User: What is the target, and where does the binder sit?

Target sequence: MQLYFLRHGEADWPDWKKSDDERPLTKPGKKEMHEVGAFLARLKVRPDLILTSPLPRASQTAEIAAEHLKSKCREDKRLAPGFGPAELEELSRKYSVESLMVVGHEPDFTKTISALTGASLKLSKAGVALVDVDLSSRKGRLLWLFPPKVTKK

Starting minibinder sequence: MVEKELREMFKGLDTPDNRIIEAREITEEEFKKEEPDVAPSAKGLRFFVVVFQKDDGSRKSVYFIKVEKR

A model of the two together, with the target as the first chain:
């Protein structure tokens, strides 16, 4: 199974007064996610399904990605903070697809990728990694990682 | 060989108004200079850059990681 890990975009609001869980994407965060989504679409990234944490910053990220990648998108509570290898196993049993994108949070994704592959890599906000997962062995191979800054320098 | 593989991987982005002008393997030091927050630590990591030339004369560089197939 091809498994894409997409960390939610920027949601850093100065003086945020509501629950941390309620933080949506910022306006720059939405703009960046449109750029990342367009980049992935042109790179021929076409997940059969996108699953997202129900937290607004993640679900908004997933909606933008789904628009560009022309993929179905669903919320799944297993992707909320606390996601790990056990939750991934449950998702893979519930959603039988060849390619899956999961949208969620750090440090959960760094820890999960490490458990699957042994690689230690940090996903910045809007960062994406691809892992080729053998579901029977619970082992994976990191294929690539794109940092969120797909911009010129 | 590496350049040909990278051009194939990015062919969907290689257009008349966004052309690949450079595609090569780079050192870990060069990658860390451009993407310090990734903090990679694993065996078999390879680092790459693809540079695009836009119609307006500007350039866009994409730095990324791939893992050796072994």
């Amino acid at each position: 199974m091809q498994l894409y890990f997409l960390r939610h975009g920027e949601a850093d609001w100065p003086d945020w007064k509501k629950s941390d869980d309620e933080r949506p994407l910022t306006k720059p965060g939405k703009k960046e996610m449109h750029e990342v989504g367009a980049f992935l679409a042109r790179l021929k990234v076409r997940p059969d399904l996108i699953l997202t944490s129900p937290l607004p910053r993640a679900s908004q990220t997933a909606e933008i990605a789904a628009e560009h990648l022309k993929s179905k998108c669903r919320e799944d509570k297993r992707l909320a903070p606390g996601f790990g290898p056990a939750e991934l196993e449950e998702l893979s049993r519930k959603y039988s697809v060849e390619s899956l994108m999961v949208v969620g949070h750090e440090p959960d994704f760094t820890k999960t990728i490490s458990a699957l592959t042994g690689a230690s890599l940090k996903l910045s906000k809007a960062g994406v990694a691809l892992v080729d997962v053998d579901l029977s062995s619970r082992k994976g191979r990191l294929l690539w990682l794109f940092p969120p800054k797909v911009t010129k320098k | 060989m590496v350049e040909k593989e990278l051009r194939e991987m990015f062919k969907g982005l290689d257009t008349p108004d966004n052309r690949i002008i450079e595609a090569r393997e780079i050192t870990e030091e060069e990658f860390k200079k451009e993407e310090p927050d990734v903090a990679p630590s694993a065996k078999g990591l390879r680092f790459f850059v693809v540079v695009f030339q836009k119609d307006d004369g500007s350039r866009k560089s994409v730095y990324f990681i791939k893992v050796e197939k072994r």

Advisor: The target is SixA, a bacterial phosphohistidine phosphatase. Its site comprises helix residues F39, R42 and L43, the strand from R141 to F146, a loop within G118 to S124, and the tail from P147 to K152. All structures and binding outcomes here are computational estimates, and none has been measured.

User: The starting design is the incumbent until a substitution improves on it. How does F64N, in the binder's third strand, fare?

Advisor: It ranks about level, so the incumbent stays. F64 lies against target F146, and N64 touches both F146 and W144. Elsewhere, gains such as a salt bridge from binder E35 to target K149 may offset lost packing on target F39 and P147.

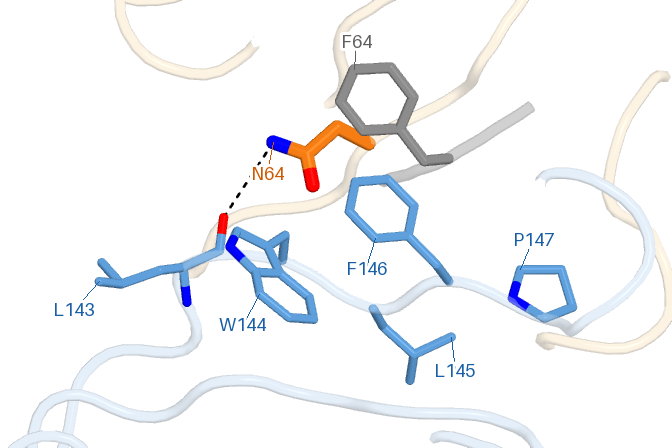
F64N beside target W144 and F146, with the old side chain gray, the new one orange and target residues blue. Dashes in these pictures mark polar contacts in a single prediction; the text goes by what most predictions agree on, which may be fewer bonds.

User: What about E35Y+K66E?

Advisor: The pair ranks lower. The binder's loop residue E35 rests on target P147, while its strand residue K66 only grazes target L143 and W144. The variant has no reliable pose, and either substitution could be responsible.

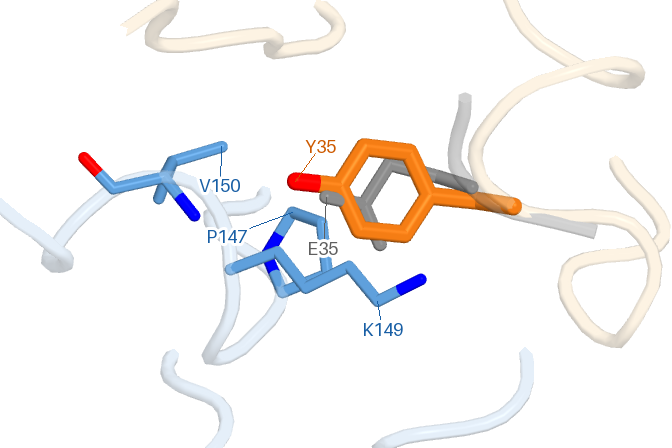
E35Y with target P147, K149 and V150.

User: And I65V+V67W, both in the third strand?

Advisor: This is computed to be unfavorable. Binder I65 and V67 form backbone hydrogen bonds with target L145 and L143, pairing the two strands, and V67 also contacts target L142. Bulky tryptophan might disturb that pairing, but the new placement is uncertain.

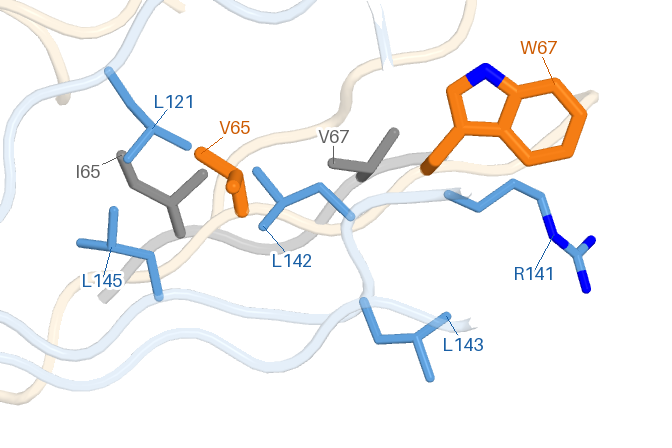
I65V+V67W with target L142, L143 and L145.

User: How does E34N+I65Q do?

Advisor: It scores far below the incumbent, with no dependable pose. E34, in the binder's second helix, has no stable target contact. Making strand residue 65 polar may be costly, though this pair cannot establish that.

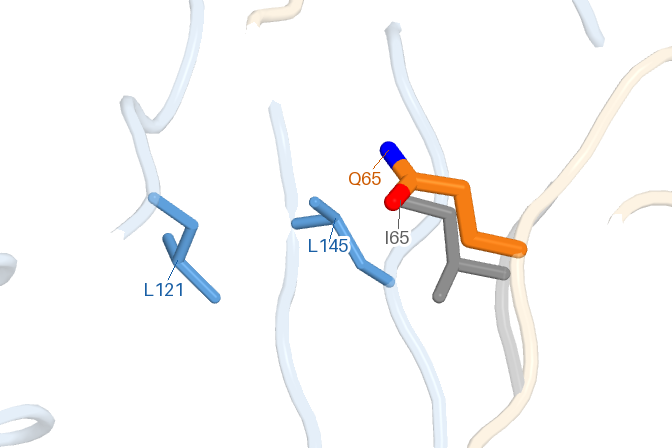
I65Q with target L121 and L145.

User: What happens with F10Y+E35M?

Advisor: Predicted binding is much worse. F10, in the binder's first helix, nestles among target F39, L43 and F146, where an added hydroxyl might lack a partner. However, the residue against target P147 changes too, and the pose is unresolved.

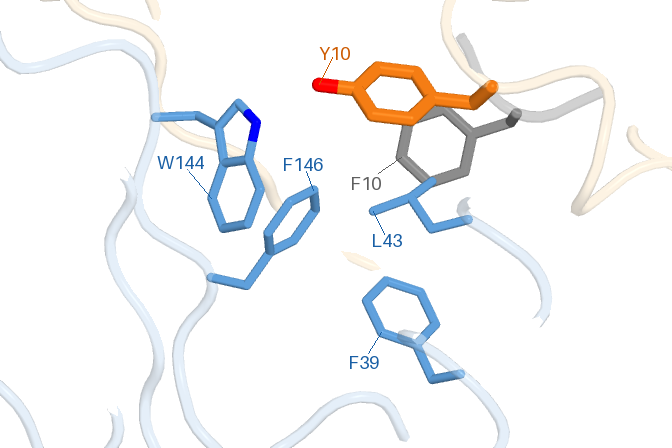
F10Y near target F39, L43 and F146, with the variant laid onto the earlier design's pose.

User: And K54N+K60H, in the second and third strands?

Advisor: This ranks higher and becomes the incumbent. Binder K54 has no lasting contact, whereas N54 reaches target K152. Binder K60 touches target V150 and T151 and hydrogen-bonds to the V150 backbone; H60 instead lies against T151 and K152. Binder G12 also gains a backbone hydrogen bond to target R42. Removing two positive charges near a lysine-rich tail plausibly helps, though the credit is shared.

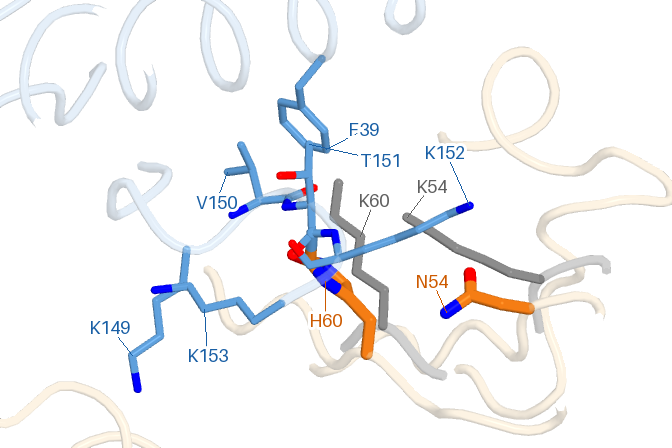
K54N+K60H with target V150, T151 and K152.

User: From there, what does H60N+I65L do?

Advisor: It ranks far lower. Binder N60 keeps target T151 but loses K152. L65 preserves the backbone bond to target L145 and adds packing against it, so an extra contact is no guarantee of improvement.

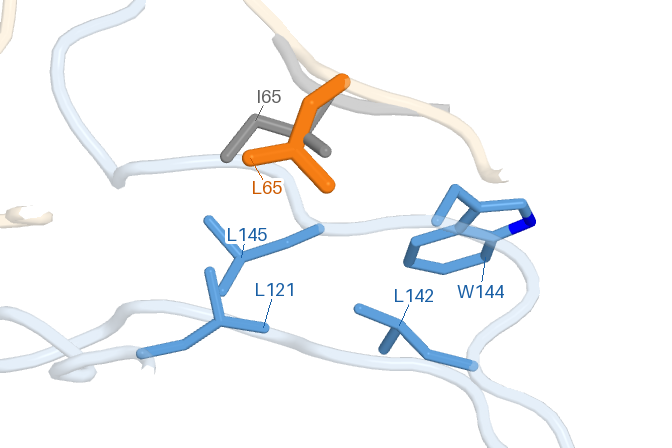
I65L with target L121, W144 and L145.

User: What about A42L+V62N?

Advisor: The pair is computed to be strongly unfavorable and yields no trustworthy pose. The binder's loop residue A42 sits against target A119, and its strand residue V62 against target F39, F146 and V150. Crowding the first contact or making the second polar could each explain it.

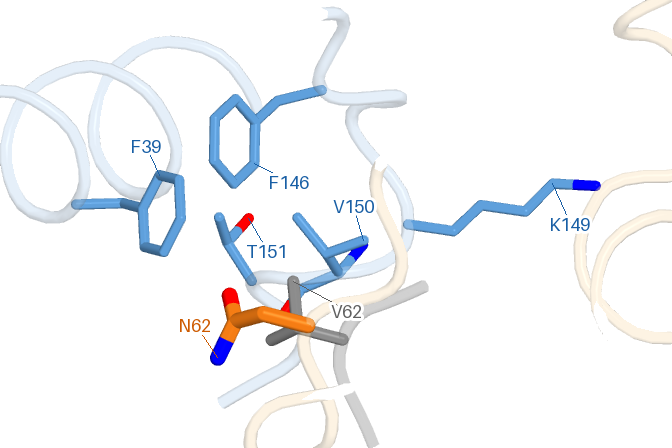
V62N with target F39, F146 and V150.

User: How does L13W fare in the first helix?

Advisor: It scores far below the incumbent. Binder L13 fits against target F39, R42 and L43. Tryptophan is probably too large for that space, although no convincing pose is available to show a clash.

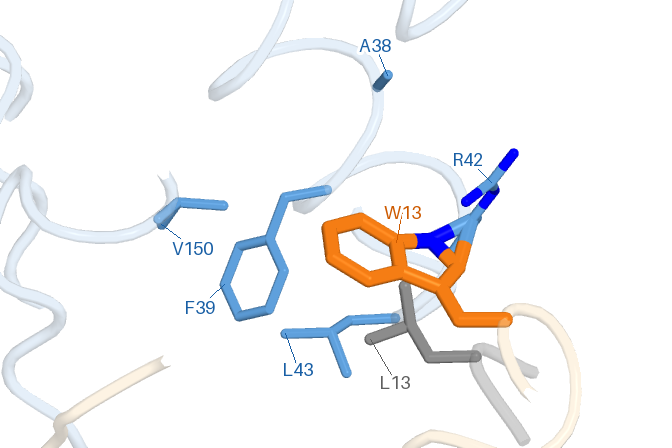
L13W with target F39, R42 and L43.

User: And I65A alone?

Advisor: It is predicted to bind much worse. The backbone bond to target L145 survives, while binder H60 loses its contact with target K152. That hardly explains so large a drop; isoleucine, which favors strands, may be supporting the binder's own structure.

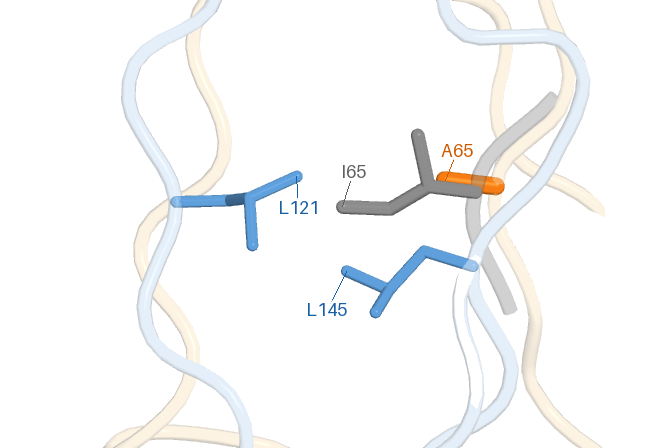
I65A with target L121 and L145.

User: What does H60L give?

Advisor: A far lower rank, with the binder's placement in doubt. H60 lies against target T151 and K152, and this polar stretch may suit histidine better than a purely hydrophobic side chain.

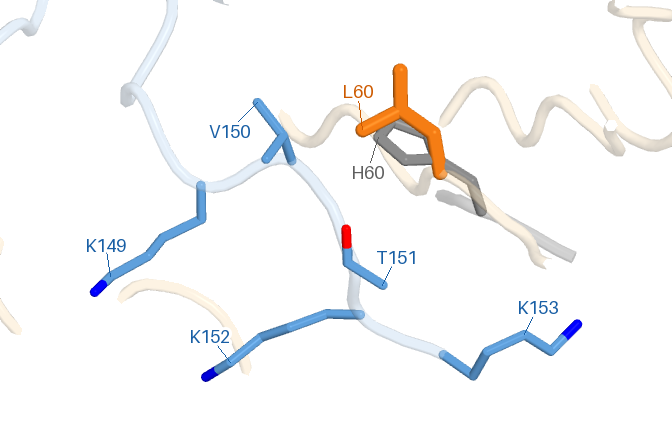
H60L with target V150, T151 and K152.

User: How about E34Y+I65R?

Advisor: This scores far below the incumbent and has no reliable pose. Binder E34 only brushes target K149. Arginine puts a charge on the strand paired with target L145, a possible cost that cannot be separated from the tyrosine's effect.

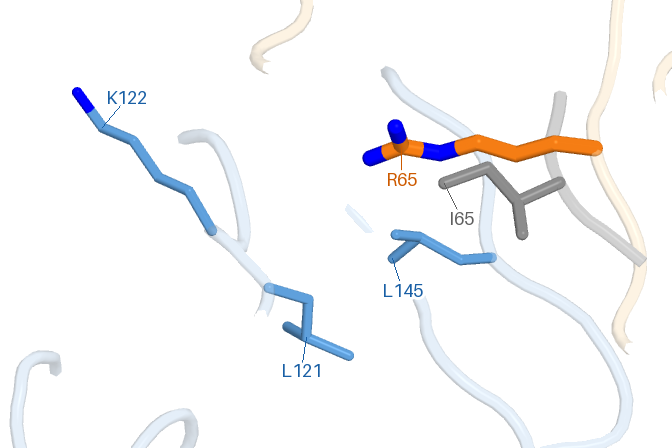
I65R with target L121, K122 and L145.

User: And E35Y+S41P, both in the loop?

Advisor: The combination is computed to be very unfavorable. Binder S41 shares a backbone hydrogen bond with target S120, and proline restricts the backbone and lacks an amide hydrogen. The residue against target P147 also changes, and the uncertain pose leaves the cause open.

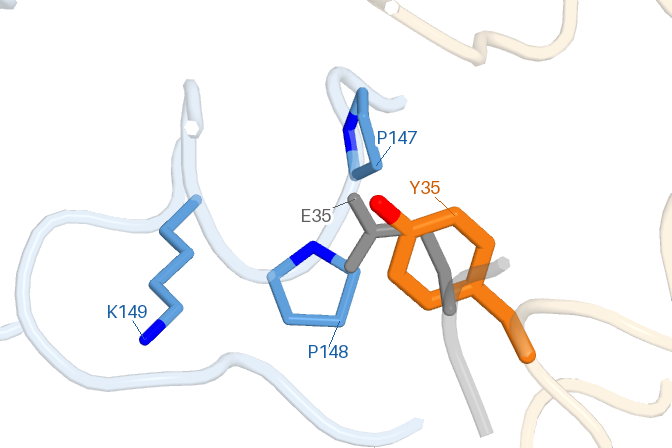
E35Y with target P147, P148 and K149.

User: What happens with S41D+Q53E?

Advisor: It scores above the incumbent and replaces it. Binder D41 keeps the backbone bond to target S120, while position 53, in the second strand, has no stable contact before or after. Binder E34 gains a backbone hydrogen bond to target K149, and binder V67 adds packing on target L143. More negative charge may suit this lysine-rich site, but neither new acid forms a salt bridge with it.

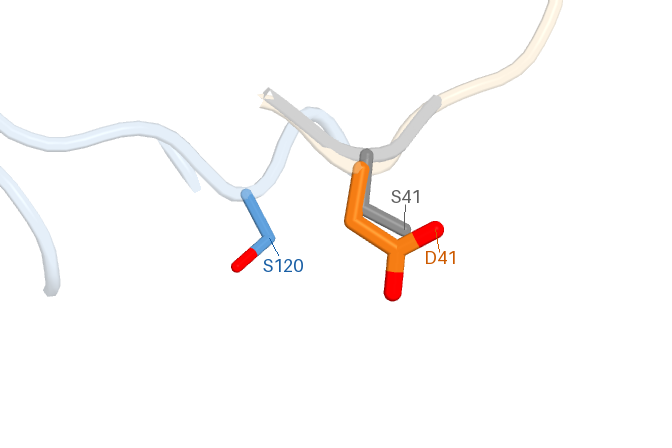
S41D with target S120.

User: How does A39Q do in the same loop?

Advisor: It is predicted to bind better and becomes the incumbent. Binder A39 simply touches target K122; the longer, polar Q39 keeps that contact and adds a hydrogen bond, a likely source of the gain. Binder M9 also picks up target W144, while binder E34 loses its bond to target K149.

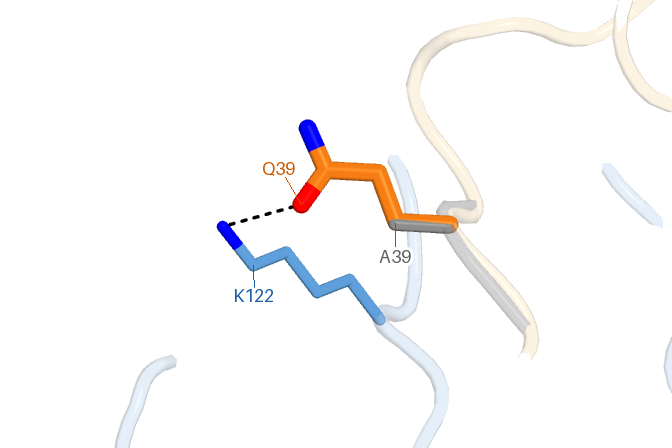
A39Q with target K122.

User: What does L13W do on this incumbent?

Advisor: It again ranks far lower, without a dependable pose. Binder L13 still fits against target F39, R42 and L43, so the same inference about size applies.

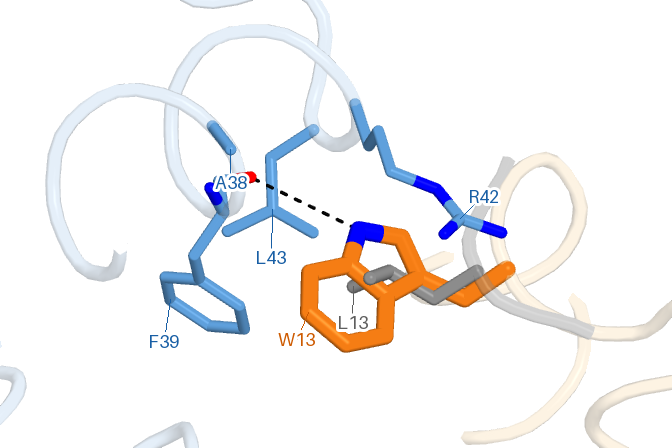
L13W with target A38, F39, R42 and L43.

User: And F31A+E34W, in the second helix?

Advisor: Predicted binding is far worse, and the pose is uncertain. Binder F31 and E34 only graze target P147 and K149, respectively, so these contacts explain little. Losing phenylalanine might weaken the binder's core.

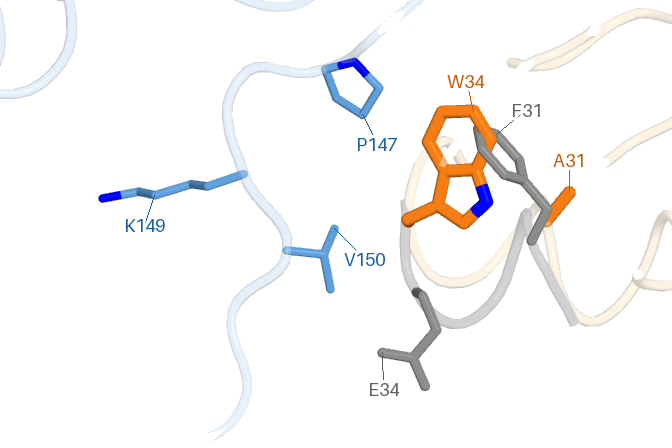
F31A+E34W with target P147, K149 and V150.

User: What about F64L?

Advisor: It scores far below the incumbent, with no credible pose. Binder F64 lies against target F146, yet lost aromatic packing is an insufficient explanation, since asparagine ranks level in the starting design. Side-chain shape or the intervening substitutions may matter.

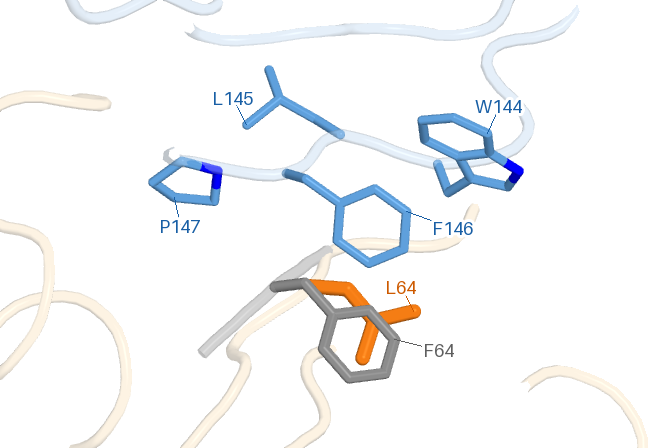
F64L with target W144, L145 and F146.

User: Which design is best overall?

Advisor: The one carrying A39Q+S41D+Q53E+K54N+K60H. It ranks far above the start, and its interface is predicted with confidence.

Final sequence: MVEKELREMFKGLDTPDNRIIEAREITEEEFKKEEPDVQPDAKGLRFFVVVFENDDGSRHSVYFIKVEKR

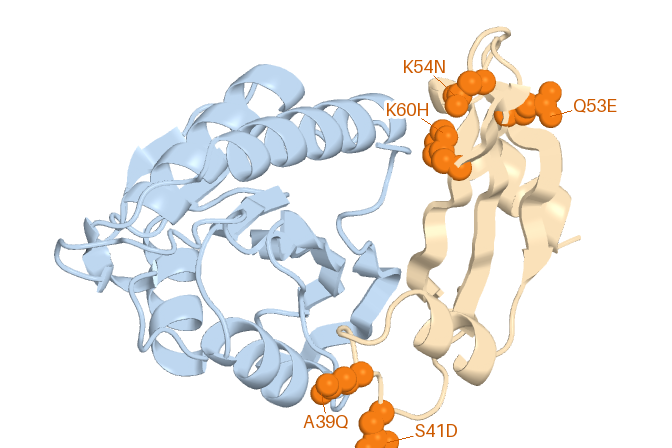
The final complex, with the target pale blue, the binder pale orange and side chains that differ from the start as orange spheres.

User: So what does this target want from a binder?

Advisor: The predictions favor hydrophobic cover for target F39, L43, W144 and F146, supplied by binder M9, F10, L13, V62 and F64. Beside it, binder I65 and V67 pair through their backbones with target L145 and L143, and binder V38 and D41 do likewise with target K122 and S120.

Around the edges, they favor polar residues: glutamine at binder position 39 for target K122, and histidine at 60 for target T151 and K152. Fewer lysines and more acids also accompany gains, though only in paired substitutions.

They argue against tryptophan at binder position 13, leucine at 60 or 64, and alanine at 65. Isoleucine is the safest choice at 65, as every variant replacing it ranks lower. On the weaker evidence of pairs, they also discourage tyrosine at 10 or 35, proline at 41, and making V62 polar.